Reading the interface of a minibinder against a DUF192 protein

The binder covers a surface made mostly of loops, with contributions from a helix and strands, where aromatic and aliphatic side chains lie among charged and polar ones. It belongs to our target, a DUF192 domain-containing protein from a Myxococcales bacterium.

Target sequence: MRSLILLSLLLATPCQPSISFEGKAQTHRIQVDVARTPKQREQGLMFVEDLSKDQGMWFVFNNEQMRQFWMKNTLIPLDIIFVNSKLKVINIVHRAQPKTLTPRRSKAPAQYVLELLGGQAKRRGLKAGTLLSTCGLASP

Starting binder, 80 residues: MDFEDLFEFLKYMLDSKDLKKQLKEYFKQFGLSDKKYKEVLKAVEDYKKGKMGAAALQKFLEKLFGDDLEAFMEKFVPYH

Predicted structure:
Amino acid sequence: MRSLILLSLLLATPCQPSISFEGKAQTHRIQVDVARTPKQREQGLMFVEDLSKDQGMWFVFNNEQMRQFWMKNTLIPLDIIFVNSKLKVINIVHRAQPKTLTPRRSKAPAQYVLELLGGQAKRRGLKAGTLLSTCGLASP
Amino acid sequence: MDFEDLFEFLKYMLDSKDLKKQLKEYFKQFGLSDKKYKEVLKAVEDYKKGKMGAAALQKFLEKLFGDDLEAFMEKFVPYH
Repeated sequence: MRSLILLSLLLATPCQPSISFEGKAQTHRIQVDVARTPKQREQGLMFVEDLSKDQGMWFVFNNEQMRQFWMKNTLIPLDIIFVNSKLKVINIVHRAQPKTLTPRRSKAPAQYVLELLGGQAKRRGLKAGTLLSTCGLASP
Repeated sequence: MDFEDLFEFLKYMLDSKDLKKQLKEYFKQFGLSDKKYKEVLKAVEDYKKGKMGAAALQKFLEKLFGDDLEAFMEKFVPYH
């Protein structure tokens, strides 16, 4: 009884919030901060000076809509990855230039956005049509 | 949603044919006339030139959009 309870607790331990996908030769995993509230989505990665190659931000919206993002007050280059409600990558804006106000748009309605350090999407083989998996993330 | 981002993006839009077209398309979606679209362009130009203050521009947009203002801002103003 006690051993089974302890084993069940170990098996139920949640992973850290992350996004994963199959790349060319390996599974890639990105640890994410989640922007779920309006305030969190408005803040995004503003004023962030460092982002590791294995870190990103996962934006969660209430619905699937055309989305646009800018680099206002954003100090590092980002890959901006638009994702539909089925966790499929729609399109990627690679290496969005810091501090630029040009809107970067989804090409179809997106429910999620993933932001990575600029260049990581290409290096990891992330592209339109890639299916993402989540761990440790609540649904919308 | 803050008005500072809205106003900065509206000023940026004045120099972009693509963004003006996008704004015009959103006006149609919100049931606003082409005349109202042109009035907004004029108001934003006056704001950029210092002829209209931020509070006056905010009040103008609140009157124009009414209850739809938050929905418009969510569609038009980019996220970070």

Every structure and binding change here comes from computation rather than measurement. Mutations always refer to the binder, and each mutant is built on the running best and compared with it.

1. Binder Asp2, in the opening loop, grazes target Glu42, while Leu23 in binder helix 2 has no lasting contact. After p.Asp2Ser/p.Leu23Tyr, does the binder bind more or less avidly? Prediction: more avidly, it seems, and both mutations are carried forward. Ser2 still grazes the same glutamate, while Tyr23 hydrogen-bonds to target Gln68 and Arg105 and lies against them and Pro103. The backbone of binder Lys75 also gains a bond to target Gln68. Tyrosine's ring and hydroxyl plausibly suit this mixed patch, though neither mutation is tested alone.

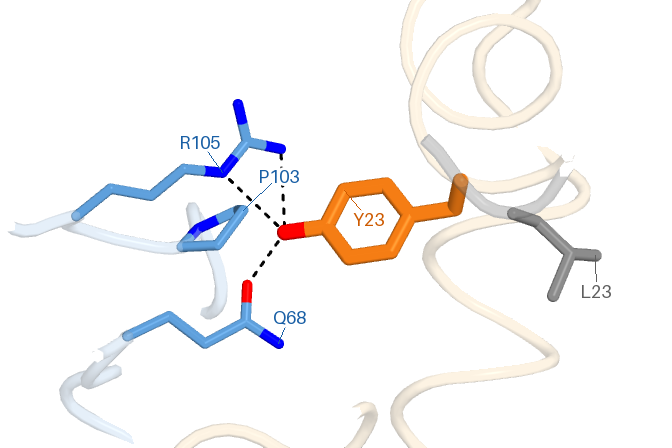
The p.Leu23Tyr site, with the old side chain gray, the new one orange, and target Gln68, Pro103 and Arg105 blue. Each close-up shows one of several predicted models, with close polar atoms joined by dashes; only those that persist from model to model count as bonds in the text.

2. Asp5 in binder helix 1 rests on target Trp70 and forms a salt bridge with Lys72. Pro78, in the binder's tail, lies against target Gln68, Phe69 and Trp70. How does affinity change with p.Asp5Ser/p.Pro78Ser? Prediction: it falls sharply. The binder cannot be placed reliably, so lost charge pairing and a floppier tail are only possible causes.

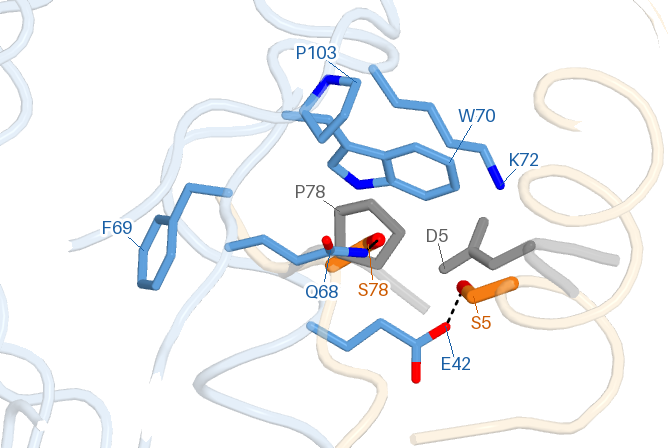
The p.Asp5Ser/p.Pro78Ser sites with target Gln68, Phe69, Trp70 and Lys72.

3. The binder's last residue, His80, touches target Glu42, Met46, Trp70 and Lys72, hydrogen-bonding to Trp70 and the Glu42 backbone. True or false: with p.His80Asn, the binder no longer binds as well as the running best? Prediction: false; it binds better, and the mutation is kept. Asn80 retains contact with target Met46 and Trp70, and hydrogen-bonds to Trp70, Thr74 and the backbones of Arg41 and Lys72. A compact amide, both donor and acceptor, probably fits these partners better than a ring.

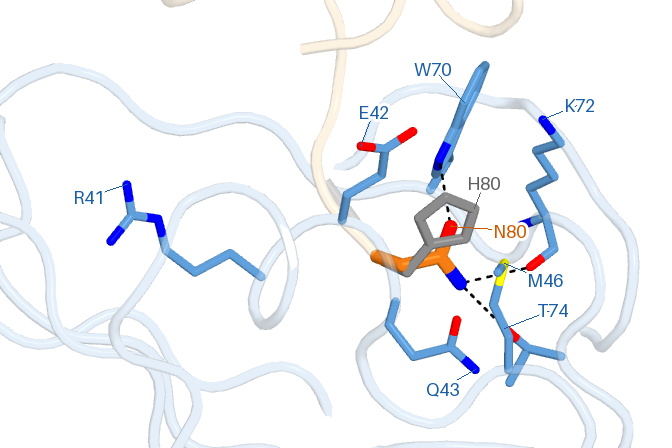
The p.His80Asn site with target Arg41, Glu42, Met46, Trp70, Lys72 and Thr74.

4. Tyr12 in binder helix 1 leans on target Leu101 and Thr102, hydrogen-bonding to the latter. Is binding lower or higher after p.Tyr12Trp? Prediction: lower. Trp12 reaches target Pro103 but loses the Thr102 bond, and binder Gln22 and Tyr23 lose bonds to target Arg105 and Gln68, respectively. Extra ring surface apparently cannot replace the hydroxyl.

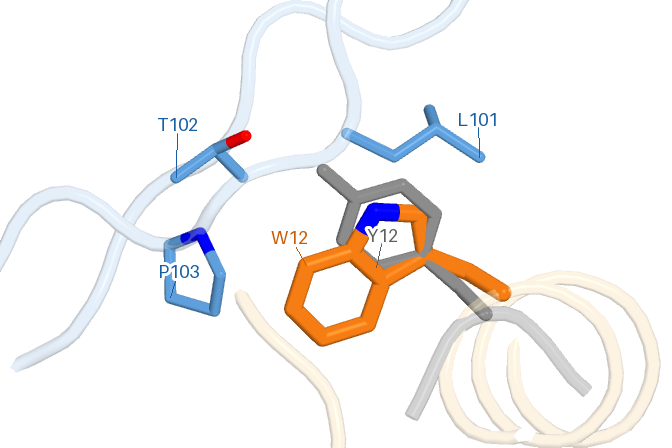
The p.Tyr12Trp site with target Leu101, Thr102 and Pro103.

5. Leu10 in binder helix 1 makes no regular target contact, whereas its neighbour Tyr12 bonds to target Thr102. Does p.Leu10Ala/p.Tyr12Trp favour or disfavour binding? Prediction: it strongly disfavours binding. That bond goes again, and binder Tyr23 stops resting on target Pro103 and Arg105. The drop exceeds that of tryptophan alone, so Leu10 may support the binder's fold.

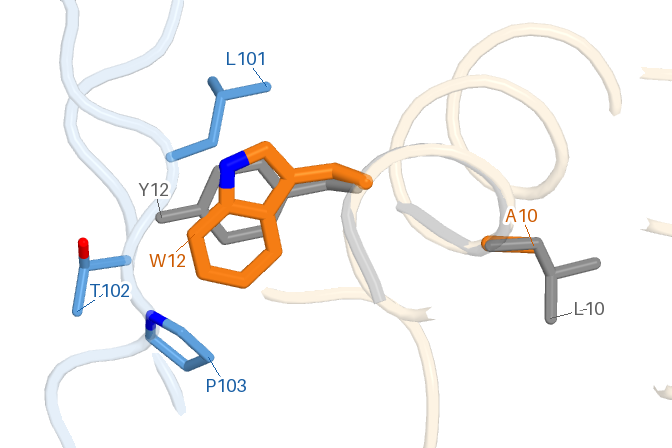
The p.Leu10Ala/p.Tyr12Trp sites with target Leu101, Thr102 and Pro103.

6. Val40 sits in binder helix 3, away from the target. Would the p.Val40Leu mutant bind better or worse than the running best? Prediction: worse. Leu40 also stays clear, yet binder Tyr23 loses its packing against target Arg105. A longer side chain might shift the helices, but the contacts offer no direct explanation.

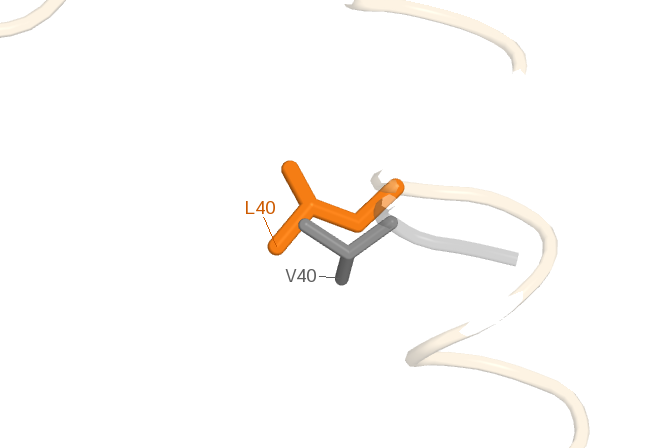
The p.Val40Leu site, with no target residue near enough to draw.

7. Binder Met1 brushes target Glu42, and binder Tyr12 bonds to target Thr102. After p.Met1Asp/p.Tyr12Trp, does the binder bind more or less avidly? Prediction: far less avidly, it seems. Asp1 finds no stable partner, and the hydrogen bonds lost in mutant 4 disappear again. The steeper fall suggests that aspartate adds a cost of its own.

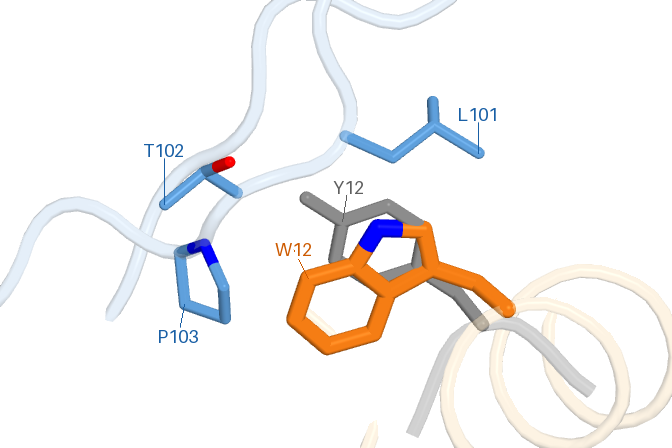
The p.Tyr12Trp mutation beside target Leu101, Thr102 and Pro103.

8. Binder Met1 only skims target Glu42, and Leu41 in binder helix 3 lies outside the interface. What happens to affinity with p.Met1Asp/p.Leu41Val? Prediction: it falls steeply. Neither new residue engages the target, but binder Gln22 loses its bond to target Arg105, and binder Tyr23 slips off target Pro103. The effect may be indirect, and we cannot divide it between the mutations.

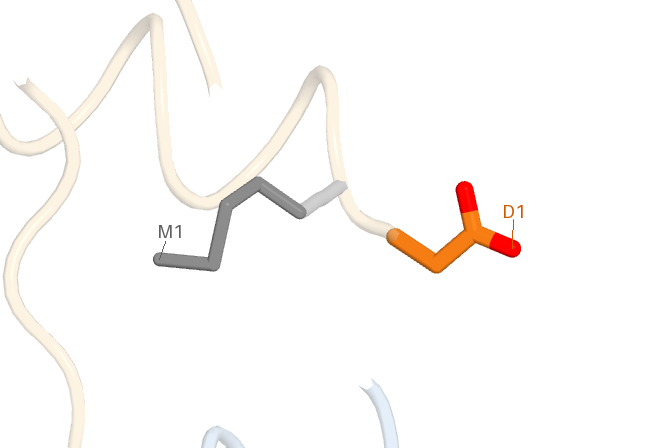
The p.Met1Asp site, with the old binder laid onto the new pose and no target residue near enough to draw.

9. Met73 in binder helix 5 has no persistent target contact, while binder Tyr12 meets target Leu101 and Thr102. True or false: p.Tyr12Trp/p.Met73Ile binds less well than the running best? Prediction: true, by a wide margin. Trp12 again lacks the hydrogen bond, and binder Glu8 loses its salt bridge to target Lys72. Branched isoleucine may compound the loss by disturbing helix packing.

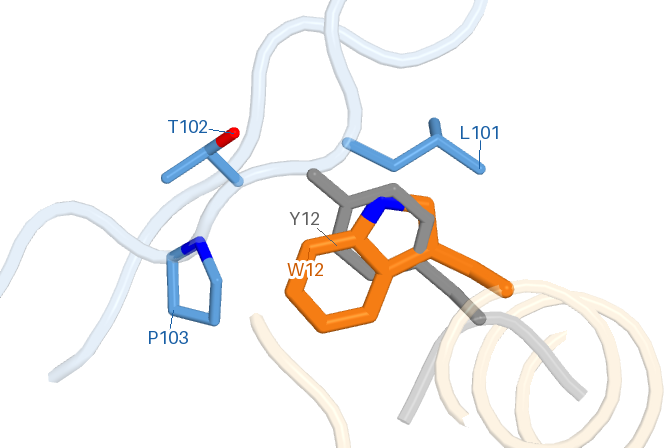
Target Leu101, Thr102 and Pro103 around p.Tyr12Trp.

10. Leu19 in binder helix 2 covers target Pro103, beside the Leu101 and Thr102 held by binder Tyr12. Is binding lower or higher after p.Tyr12His/p.Leu19Ala? Prediction: much lower. His12 touches only target Leu101, and Ala19 loses contact. Together, the shorter side chains probably leave this target loop poorly covered.

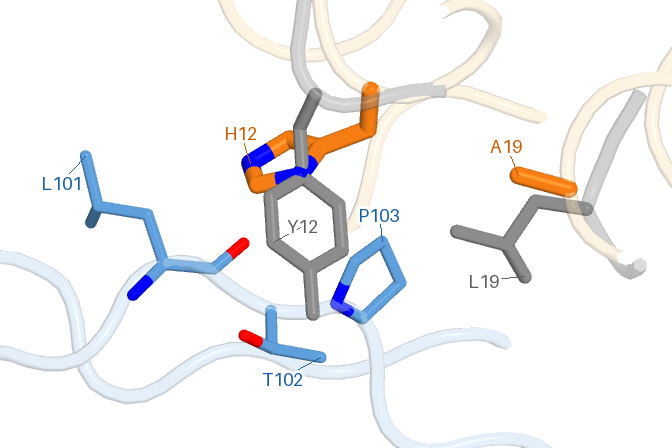
The p.Tyr12His/p.Leu19Ala sites with target Leu101, Thr102 and Pro103, the old binder laid onto the new pose.

11. Lys75 in binder helix 5 bonds through its backbone to target Gln68. Binder Tyr79, in the tail, nestles against target Arg41, Phe61 and Phe69 and pairs backbones with Gln68 and Trp70. Does p.Lys75Asn/p.Tyr79Trp favour or disfavour binding? Prediction: it does neither, so the running best stands. The backbone bonds survive, and Trp79 also reaches target Pro38 and Glu42, while binder Asn80 loses its bond to target Trp70. Gains and losses may cancel.

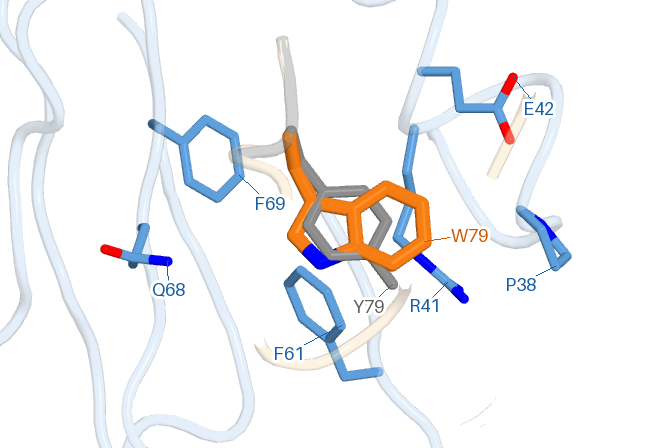
The p.Tyr79Trp site with target Pro38, Arg41, Glu42, Phe61, Gln68 and Phe69.

12. Binder Pro78 sits against target Gln68, Phe69 and Trp70, and binder Asn80 hydrogen-bonds around target Trp70 and Thr74. Would p.Pro78Asp/p.Asn80Leu bind better or worse than the running best? Prediction: far worse. No trustworthy arrangement of the complex emerges. Charge beside aromatic rings and the loss of the amide are both plausible causes.

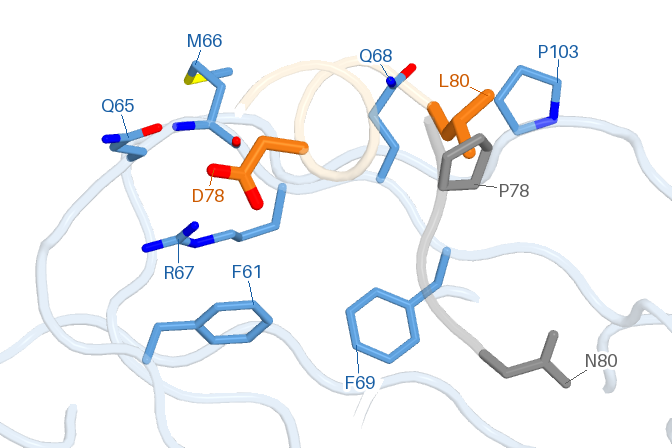
The p.Pro78Asp/p.Asn80Leu mutant laid onto the earlier design's pose, with target Phe61, Gln68, Phe69 and Pro103.

13. In binder helix 1, Glu4 grazes target Lys72, while Glu8 forms a salt bridge with that lysine and touches target Leu101. After p.Glu4Asp/p.Glu8Gln, is binding more or less avid? Prediction: apparently neither, and the mutations are not kept. Asp4 loses contact, and Gln8 keeps the packing without the salt bridge, which suggests that this charge pair is dispensable.

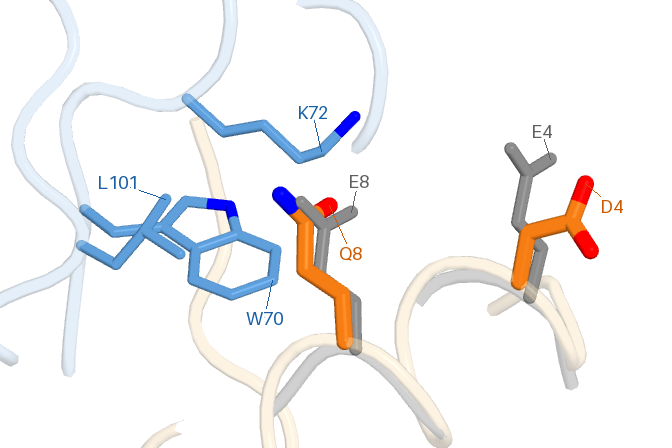
The p.Glu4Asp/p.Glu8Gln sites with target Trp70, Lys72 and Leu101.

14. Asp46 in binder helix 3 has no partner on the target. How does affinity respond to p.Asp46Lys? Prediction: it holds steady, and the running best stays. Lys46 finds no partner either, so the reversed charge is probably too remote to matter.

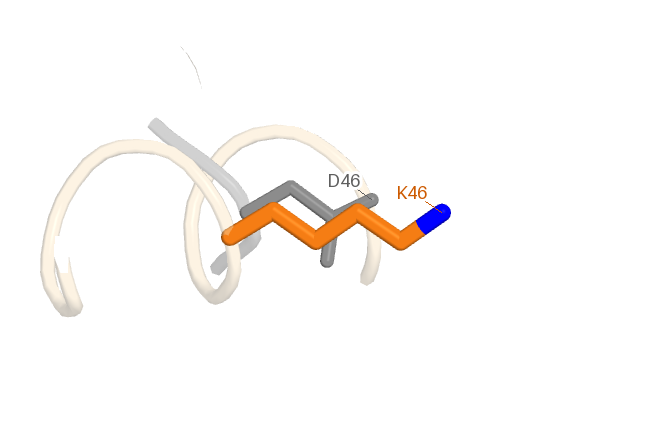
The p.Asp46Lys site, with no target residue near enough to draw.

15. Binder Met1, at the tip of the opening loop, lightly touches target Glu42. Is binding lower or higher after p.Met1Asp alone? Prediction: lower. Asp1 loses that touch, although binder Tyr79 now meets target Glu42. Repulsion between the acids is possible, but so faint a contact explains little.

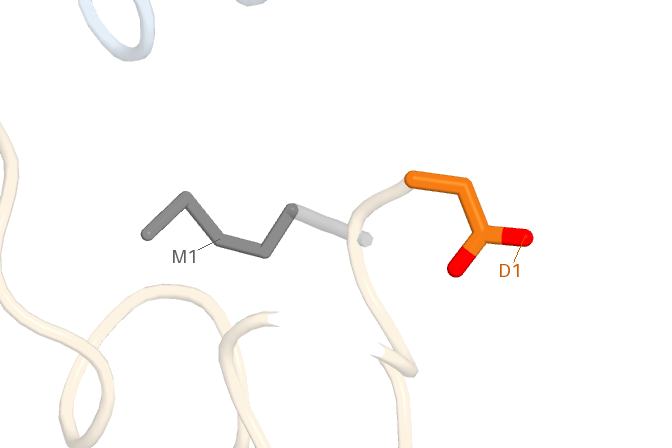
The p.Met1Asp mutation, with the old binder overlaid on the new pose and no target residue close enough to show.

16. Lys75 and Phe76 in binder helix 5 both bond through their backbones to target Gln68. Is binding lower or higher after p.Lys75Glu/p.Phe76Trp? Prediction: much lower. Glu75 keeps its bond, but Trp76 merely brushes the glutamine, and binder Tyr23 loses packing against target Gln68 and Pro103. The bulkier ring may displace its neighbours, though the charge reversal could also contribute.

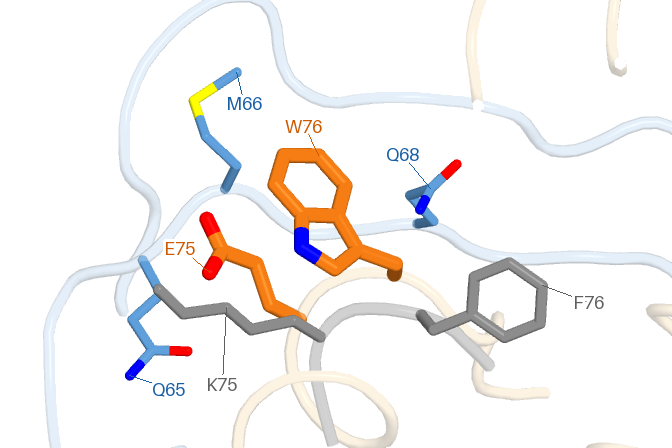
The p.Lys75Glu/p.Phe76Trp sites with target Gln65, Met66 and Gln68.

The overall best is mutant 3, carrying p.Asp2Ser/p.Leu23Tyr/p.His80Asn. It is predicted to bind better than the starting design, with a confidently modelled interface in which binder Ser2 hydrogen-bonds to target Glu42.

Final sequence: MSFEDLFEFLKYMLDSKDLKKQYKEYFKQFGLSDKKYKEVLKAVEDYKKGKMGAAALQKFLEKLFGDDLEAFMEKFVPYN

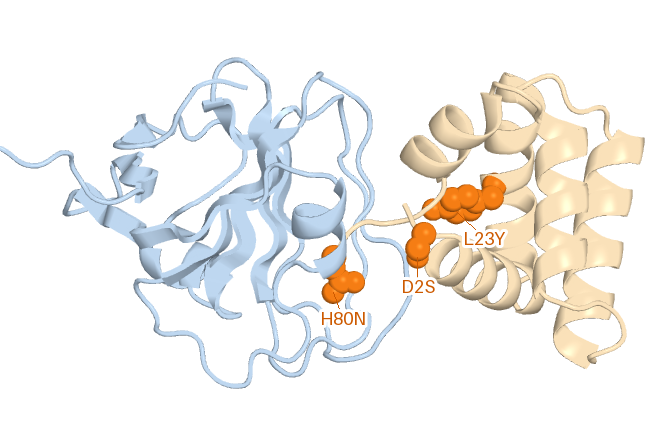
The whole final complex, with the target pale blue, the binder pale orange and the side chains changed from the start as orange spheres.

So what does this target want? The predictions favour a binder tail that pairs backbones with target Gln68 and Trp70, carrying proline at 78, an aromatic ring at 79 and a small amide at 80. They also favour covering the target loop from Leu101 to Arg105 with hydrogen-bonding tyrosines at binder positions 12 and 23 and a leucine at 19. The choices at 12 and 80 rest on single mutations, the others on paired changes. Binder Asp5 and Phe76 are prudent to keep, whereas the charges at binder positions 8 and 46 look negotiable.

Within the binder, the predictions argue against tryptophan at 12, aspartate at 1, and casual changes to hydrophobic residues such as Val40, even where they lie clear of the target.